The target is a type II toxin-antitoxin system RelE/ParE family toxin from Bacteroidota, possibly one domain of it.

Target sequence: MRVNWSKAALSQLEKALDFISGQGFIDYAIEVEDGIVSRIENLPENYNIYPIDKYKNGNDGSFRAFEFNEYRVSYRIKKSEIKILRIRHTSRKPLNY

Starting nanobody, numbered sequentially along the chain: QVQLVESGGGLVQAGGSLRLSCVVSGSISSIYLMGWYRQAPGKQRELVAAINSNGKTYYVDSVKGRFTISKDNAKKTVYLQMNSLKPEDTADYFCNLLSFSSNAERVWGQGTQVTVSS

Here is the predicted structure of the unmutated complex.
Amino acid sequence: MRVNWSKAALSQLEKALDFISGQGFIDYAIEVEDGIVSRIENLPENYNIYPIDKYKNGNDGSFRAFEFNEYRVSYRIKKSEIKILRIRHTSRKPLNY
Amino acid sequence: QVQLVESGGGLVQAGGSLRLSCVVSGSISSIYLMGWYRQAPGKQRELVAAINSNGKTYYVDSVKGRFTISKDNAKKTVYLQMNSLKPEDTADYFCNLLSFSSNAERVWGQGTQVTVSS
Repeated sequence: MRVNWSKAALSQLEKALDFISGQGFIDYAIEVEDGIVSRIENLPENYNIYPIDKYKNGNDGSFRAFEFNEYRVSYRIKKSEIKILRIRHTSRKPLNY
Repeated sequence: QVQLVESGGGLVQAGGSLRLSCVVSGSISSIYLMGWYRQAPGKQRELVAAINSNGKTYYVDSVKGRFTISKDNAKKTVYLQMNSLKPEDTADYFCNLLSFSSNAERVWGQGTQVTVSS
């Protein structure tokens, strides 16, 4: 099972890390990056440990999310892949998708 | 693929200096954050210094004032100038970067050994 990142998720992580480091908190940006990326890399072995994503409309149980250091990571479990869908700060208004 | 090659390690007396280099090669669409980590025998790898795309820097407290991270975008190289070296700086030193291409992938080099004798 492979991890596949959407362009949206890549852009959202990049913008989050750029914002954090631009504020002068480079050590925290590294912590956020390491924590999010390591959890994503472990998903092929542990994809079912995180809750079903309550913001996904019409969720058939394949859309899940986890939160780390004030970021919510949404992903989908497919037969041969795990698709990383979006990464959003938890202080933002939640958006259904 | 992005590859990182470290060089500049070696044996040095306490109080001495070394300059580590990390050459980035391969196709790079976006580089956000580059860093130097070190790992002493039996210990976990720890961050030493980092530099972002805008040139902002970070240092762990134990190296502040002694180590300087810098980069040369034209040569695709990141440097770690290590001054006033202490035996406790003895470690294998690794550079890394976060590559934003088809995924967010942290890429590591093979490491370069620094040994500081008393």

Nothing here is measured in a laboratory: every structure and every outcome is a computed prediction.

## Candidate 1: CDR1 and CDR2

The nanobody takes three substitutions: Y to N at position 32, L to I at 33 and Y to N at 58. It is predicted to bind better and becomes the running best.

Y32 lay against target L17 and D18 and hydrogen-bonded to S21 and the L17 backbone, whereas N32 simply hydrogen-bonds to D18. I33 keeps the contact with target I30 and adds A29. N58 holds target I26 but loses D27. A snugger hydrophobic fit at 33 may help, though the three effects cannot be separated.

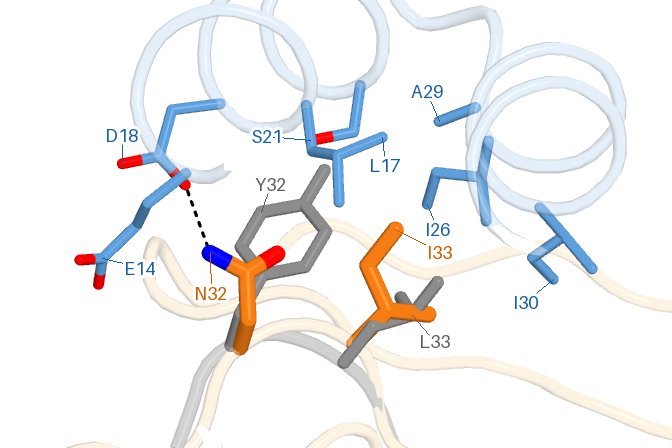
Y to N at 32 and L to I at 33, with old side chains gray, new ones orange and target residues, including D18, A29 and I30, blue. These views use one predicted model apiece and draw its polar contacts as dashes; only those that persist from model to model count as bonds in the text.

## Candidate 2: positions 58, 105 and 106

N to Y at position 58 joins E to R at 105 and R to K at 106. Computed binding goes up, making this the running best.

The restored ring at 58 again spans target I26 and D27. K106 keeps the salt bridges to target E33 and D34, and binder N103 gains hydrogen bonds to the backbone of target V3 and W5. Position 105 has no lasting contact either way, although its new positive charge could suit this acidic surface.

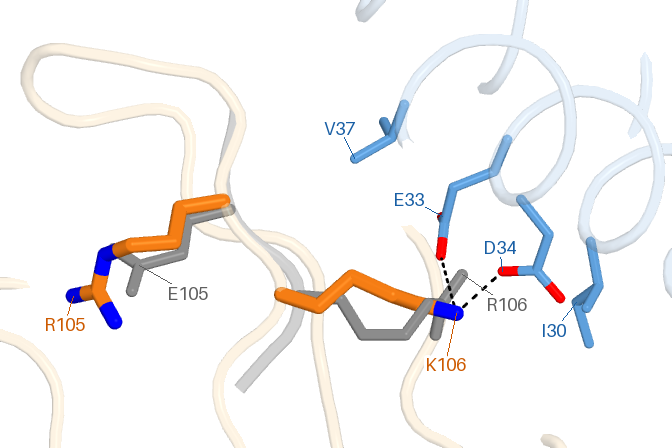
R to K at 106 and E to R at 105, with target I30, E33, D34 and V37.

## Candidate 3: positions 32, 52 and 106

With N to G at position 32, N to R at 52 and K to R at 106, the nanobody falls far behind in the prediction and is set aside.

It adopts a different pose. G32 loses the hydrogen bond to target D18. R52 forms a salt bridge there instead, but gives up N52's contacts with target S21 and I26. R106 still pairs with target E33 and D34. An extra salt bridge may be poor compensation for the original fit.

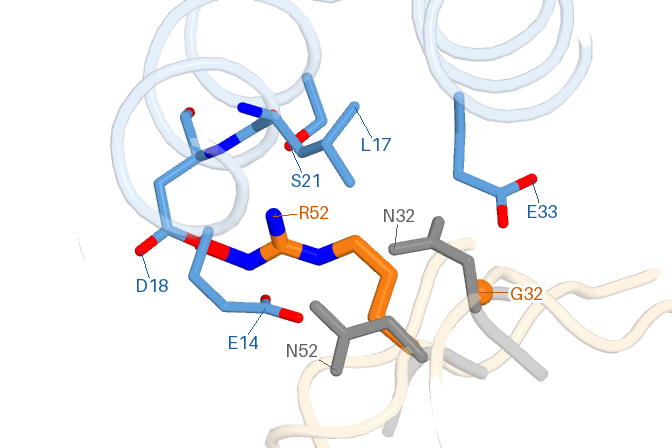
N to R at 52 and N to G at 32 near target D18, S21 and E33, with the old binder laid onto the new pose.

## Candidate 4: positions 57 and 104

Here the substitutions are T to I at position 57 and A to F at 104. Computed binding goes down, and candidate 2 remains the running best.

Position 57 only grazes target I26 with either residue. A104 touched just target W5, while F104 also reaches L10, L13, E14, L17 and E33. However, binder S30 loses its hydrogen bond to target E14, and binder L98 loses target V37. The large ring may win its contacts by displacing its neighbours.

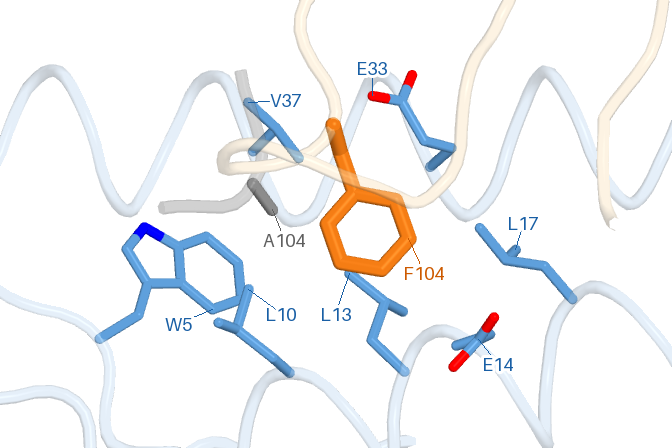
A to F at 104 among target W5, L10, L13, E14 and L17.

## Candidate 5: positions 30 and 98

S to T at position 30 comes with L to P at 98. The pair is predicted to bind much worse and is dropped.

The prediction settles on no reliable placement, so new contacts cannot be read. S30 had hydrogen-bonded to target E14, and L98 had rested against target E33 and V37. Proline lacks a backbone NH and could distort the start of CDR3.

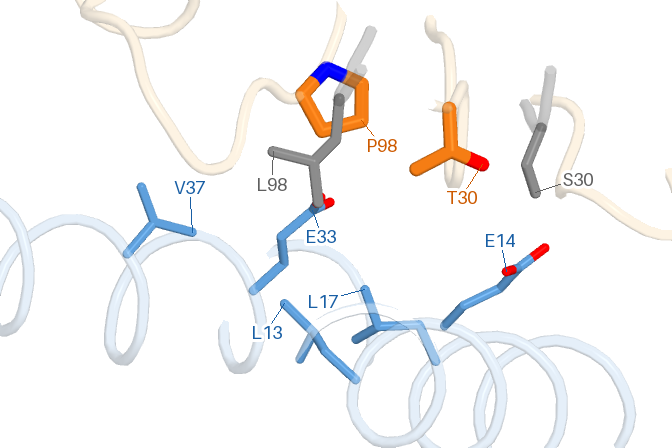
L to P at 98 and S to T at 30, with target E14, E33 and V37.

## Candidate 6: positions 57, 100 and 104

This candidate combines T to F at position 57, F to R at 100 and A to I at 104. Computed binding drops sharply, so none is kept.

F57 stays at the margin of target I26. F100 covered target L13 and E14, but R100 finds no stable partner, even with an acid nearby. I104 spreads from target W5 to L10, L13 and V37, while binder I33 loses target I30. Again, extra reach at 104 accompanies losses elsewhere.

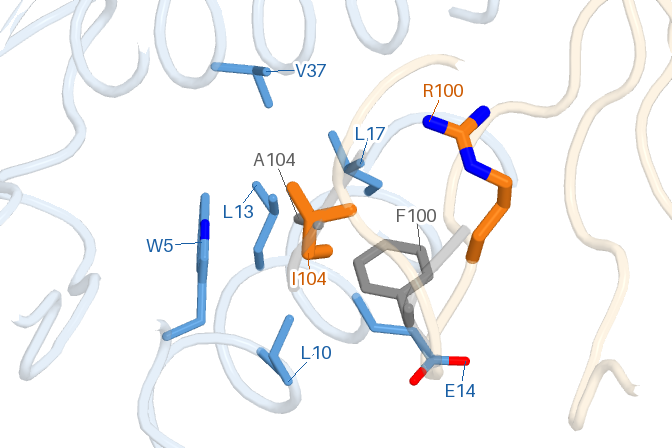
A to I at 104 and F to R at 100, with target W5, L10, L13, E14 and V37.

## Candidate 7: positions 30, 52 and 102

The substitutions are S to G at position 30, N to I at 52 and S to R at 102. The result comes out far behind in the prediction and is discarded.

No dependable complex emerges. Glycine and isoleucine cannot supply the side-chain hydrogen bonds that S30 and N52 offered target E14 and S21. Arginine also brings charge to a position that skimmed hydrophobic target W5 and L10.

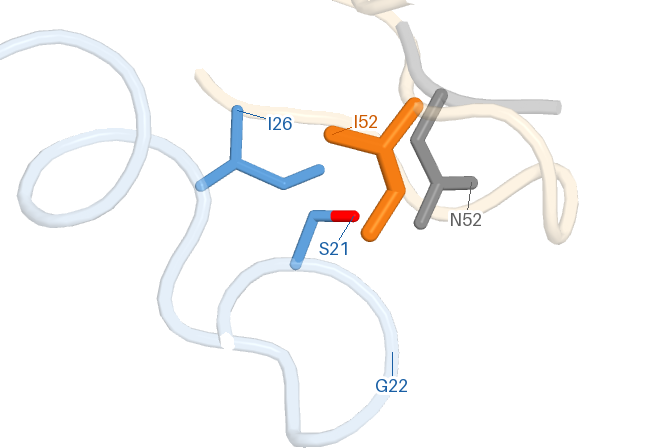
N to I at 52 near target S21, G22 and I26, with the variant laid onto the earlier design's pose.

## Candidate 8: positions 30, 58 and 104

Next come S to N at position 30, Y to W at 58 and A to L at 104. Predicted binding is much worse, and the running best stands.

The docking is too uncertain to interpret. All three side chains grow where the originals already met the target, at E14, at I26 and D27, and at W5 respectively, so crowding is a possible cause.

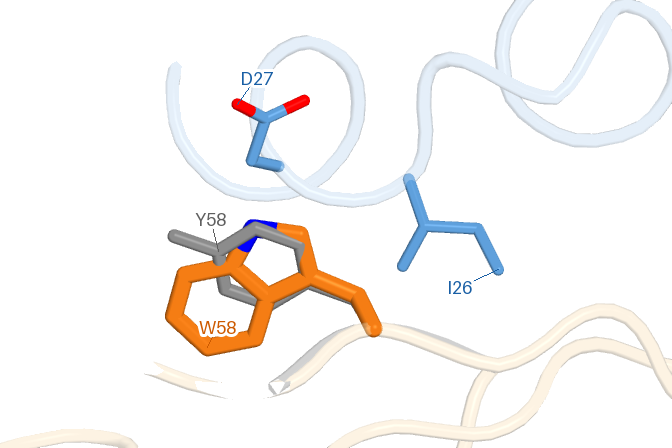
Y to W at 58 beside target I26 and D27, with the variant laid onto the earlier design's pose.

## Candidate 9: positions 33, 58 and 103

I to V at position 33, Y to K at 58 and N to M at 103 together lower computed binding steeply. They are not retained.

The arrangement is again unresolved. Valine offers less surface than I33 did to target S21, A29 and I30, and lysine removes the ring from target I26. Methionine cannot repeat N103's hydrogen bonds to the target backbone.

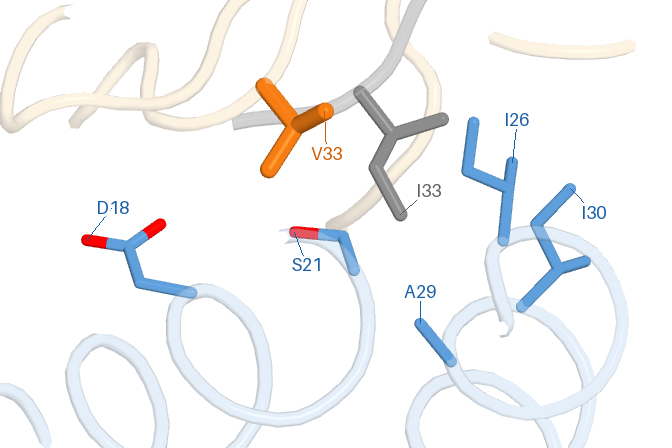
I to V at 33, with target S21, A29 and I30.

## Candidate 10: positions 31 and 103

Substituting I to K at position 31 and N to G at 103 puts the nanobody ahead in the prediction. It replaces candidate 2 as the running best.

I31 had no consistent contact, whereas K31 lies along target E14 and D18. Its positive charge plausibly suits these acids, though no salt bridge appears. The hydrogen bond to E14 passes from binder S30 to S29. G103 only brushes target W5 and L10, so N103's backbone hydrogen bonds are dispensable in this combination.

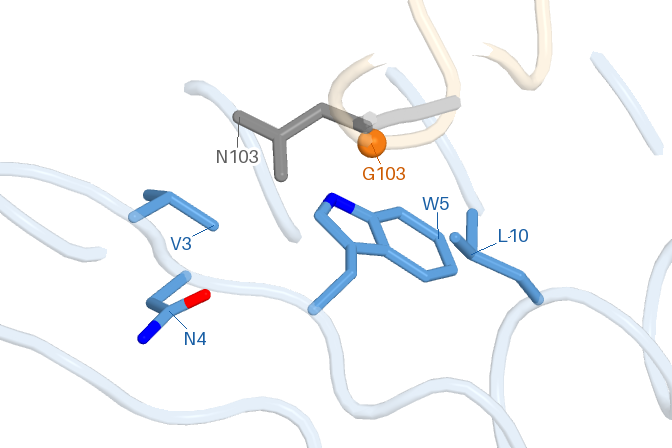
N to G at 103 near target V3, W5 and L10.

## Candidate 11: positions 58, 96 and 103

Y to R at position 58 is paired with N to Y at 96 and G to A at 103. This set is predicted to bind far worse and is left behind.

R58 adds a salt bridge to target D27, Y96 newly touches target I30, and A103 makes no steady contact. The pose shifts, however: binder L47 leaves target I30, F100 leaves target L13, and S29 loses its bond to target E14. The gains seem not to repay that disturbance.

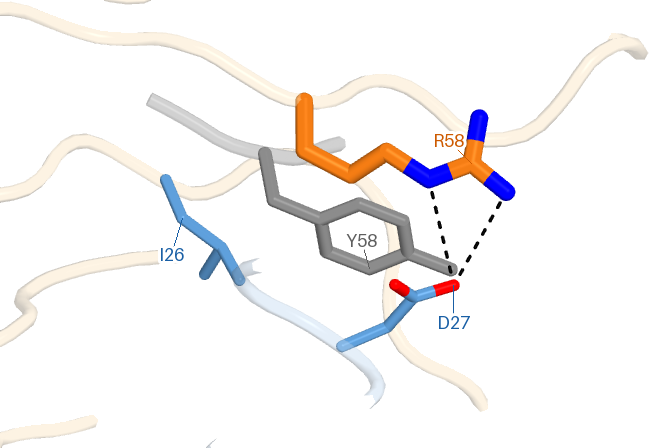
Y to R at 58 beside target I26 and D27.

## Candidate 12: positions 33, 57 and 106

With I to R at position 33, T to N at 57 and K to Q at 106, computed binding falls a long way. Candidate 10 stays the running best.

No trustworthy pose is found. Arginine puts a charge where isoleucine met hydrophobic target I30, and neutral glutamine cannot keep the salt bridge to target D34. Either seems likelier to matter than the peripheral position 57.

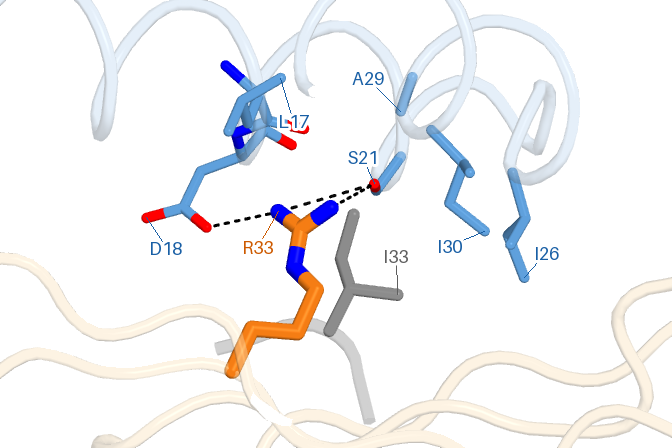
I to R at 33, with target S21, I26, A29 and I30.

## Candidate 13: positions 29, 58 and 100

The nanobody now takes S to A at position 29, Y to F at 58 and F to L at 100. It is predicted to bind better and becomes the running best.

A29 gives up the hydrogen bond to target E14. F58 still covers target I26 and D27, suggesting that tyrosine's hydroxyl is unnecessary. L100 keeps target E14 but loses L13. These contacts are mostly losses and do not explain the gain.

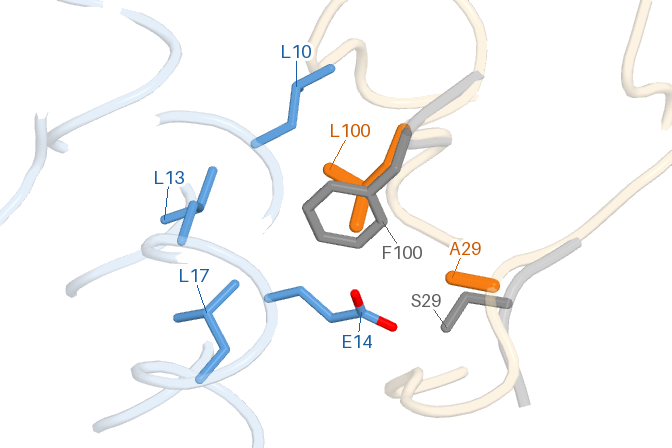
F to L at 100 and S to A at 29, with target L10, L13, E14 and L17.

## Candidate 14: positions 29, 100 and 104

A to P at position 29, L to F at 100 and A to Q at 104 leave the nanobody far behind in the prediction. All are dropped.

The pose moves, with F100 now reaching target L17 and D18 as well as E14. P29 loses its faint touch on E14, and polar Q104 abandons target W5. Since F100 served in earlier running bests, the other two substitutions are the likelier causes.

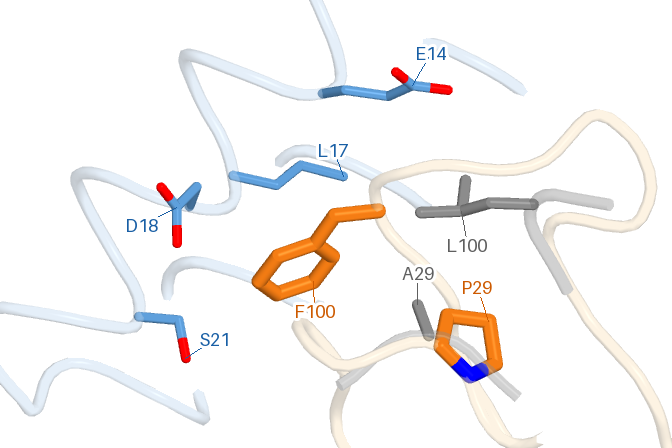
L to F at 100 and A to P at 29 near target E14, L17 and D18, with the old binder laid onto the new pose.

## Candidate 15: positions 31, 58 and 106

Three earlier residues return through K to I at position 31, F to N at 58 and K to R at 106. Computed binding goes down sharply, and the running best is unchanged.

I31 loses lysine's contacts with target E14 and D18, including a backbone hydrogen bond to E14. N58 trades the ring for a hydrogen bond to target D27. R106 bridges to target D34 but no longer to E33. Weaker engagement of both acidic patches may explain the loss.

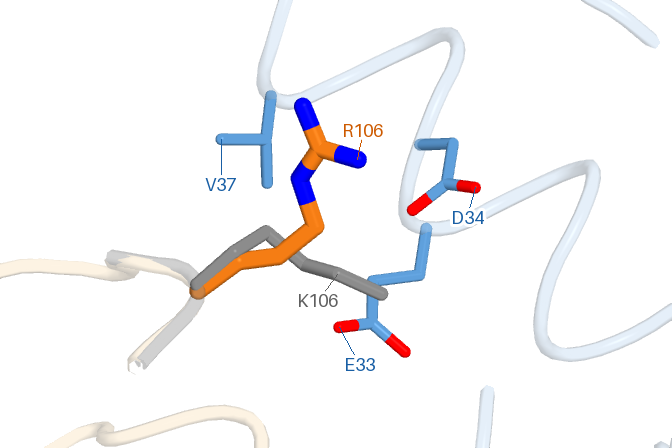
K to R at 106, with target E33, D34 and V37.

## Candidate 16: positions 52, 96 and 103

This candidate carries N to L at position 52, N to R at 96 and G to Y at 103. It is predicted to bind much worse and is not kept.

Its placement is uncertain. Leucine cannot make N52's hydrogen bond to target S21, and tyrosine may overfill the space near target W5 and L10. N96 had no regular target contact to lose.

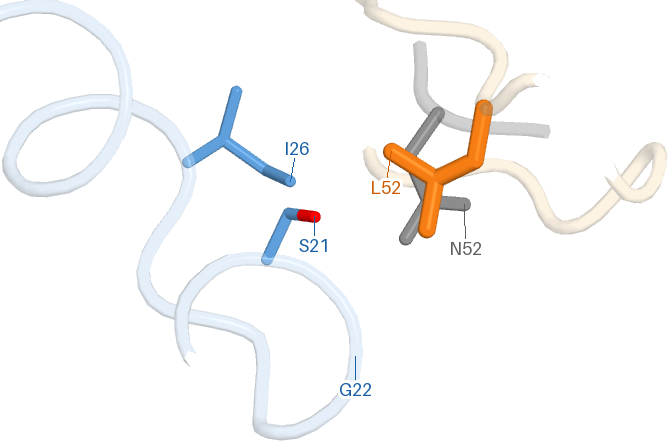
N to L at 52, with target S21, G22 and I26.

## Candidate 17: positions 30, 52 and 98

After S to Y at position 30, N to A at 52 and L to I at 98, predicted binding is far worse. The candidate is set aside.

Y30 finds no partner, and A52 retains only a trace of contact with target S21 and I26. I98 adds target D34 to E33, but the pose shifts and binder L47 loses target I30. Removing the hydrogen bond at 52 may loosen the register.

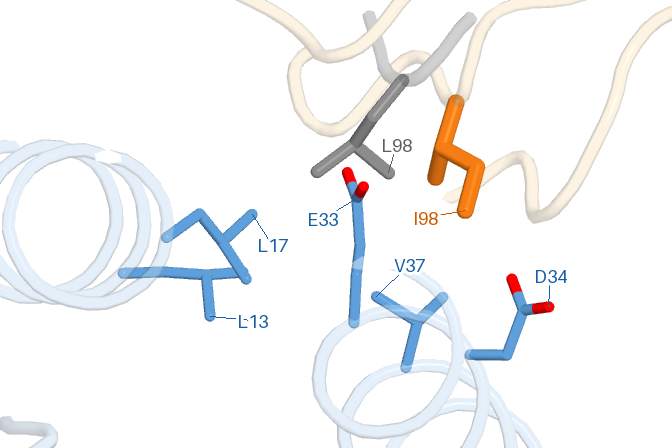
L to I at 98, with target E33, D34 and V37.

## Candidate 18: positions 30, 54 and 100

S to R at position 30, N to R at 54 and L to H at 100 come out far behind in the prediction. None is carried forward.

R30 holds nothing steadily, while R54 forms a salt bridge to target D18. H100 leaves target E14 and hydrogen-bonds through its backbone to E33. Meanwhile binder I33, N52 and K106 lose their links to target I30, I26 and E33 respectively. Positive charge alone appears insufficient on this acidic face.

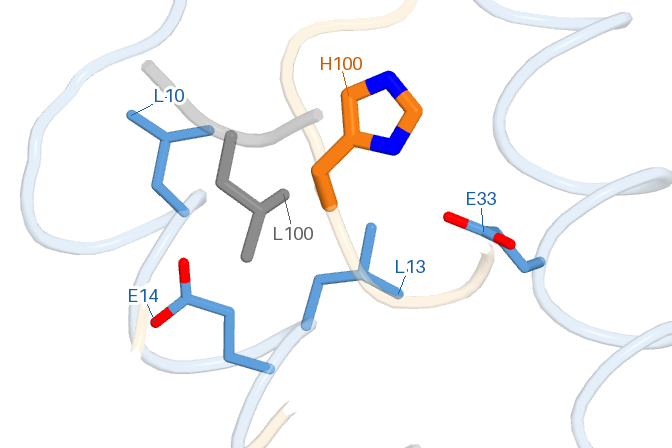
L to H at 100, with target L13, E14 and E33.

## Candidate 19: positions 31, 56 and 98

The substitutions are K to R at position 31, K to Y at 56 and L to Y at 98. Computed binding falls steeply, so the running best holds.

Despite sharing lysine's charge, R31 only skims target E14 and loses D18. Y56 keeps the contact with target G22. Y98 extends to target V37 and hydrogen-bonds to D34, but binder K106 loses its bridge to target E33, perhaps because the ring intrudes.

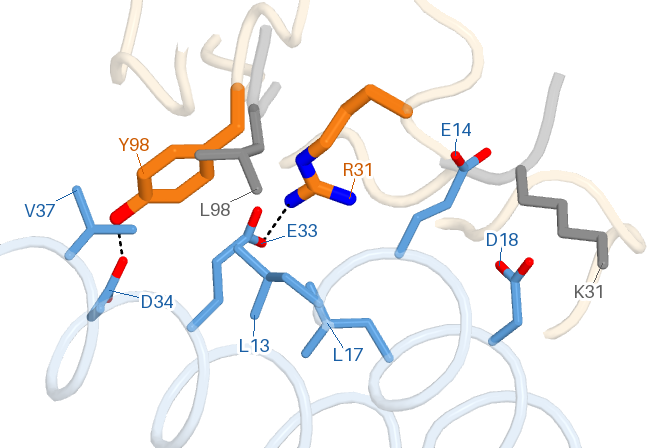
L to Y at 98 and K to R at 31, with target E14, D18, E33, D34 and V37.

## The overall best design

Candidate 13 is the overall best. It accumulates the substitutions of candidates 1, 2, 10 and 13, has a confidently modelled interface, and is predicted to bind far better than the starting nanobody.

Final sequence: QVQLVESGGGLVQAGGSLRLSCVVSGSIASKNIMGWYRQAPGKQRELVAAINSNGKTFYVDSVKGRFTISKDNAKKTVYLQMNSLKPEDTADYFCNLLSLSSGARKVWGQGTQVTVSS

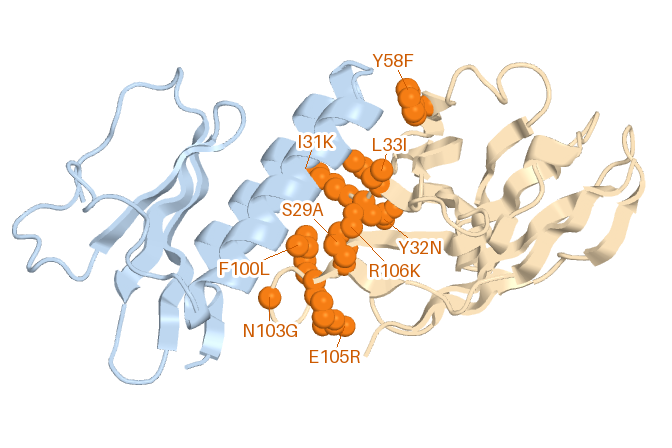
The final complex, with the target pale blue, the binder pale orange and side chains that differ from the start as orange spheres.

## What this target wants

Because substitutions always came in groups, preferences at single positions are inferences. The predictions favor lysines at binder positions 31 and 106, the first along target E14 and D18 and the second bridging to E33 and D34. They favor hydrophobic cover for target I30 from binder I33 and L47, and a ring such as F58 over target I26 and D27. Binder N52 supplies a hydrogen bond to target S21, with K56 resting beside target G22.

In CDR3, the predictions favor modest nonpolar side chains: L98 against target E33, L100 against target E14, and A104 against target W5, with G103 alongside.

They disfavor larger residues at binder position 104, charge at 33 or 58, and proline at 29 or 98. Every candidate replacing binder S30, N52 or L98 also does worse in the prediction. Above all, they disfavor new contacts, even salt bridges, that shift the pose or displace existing ones.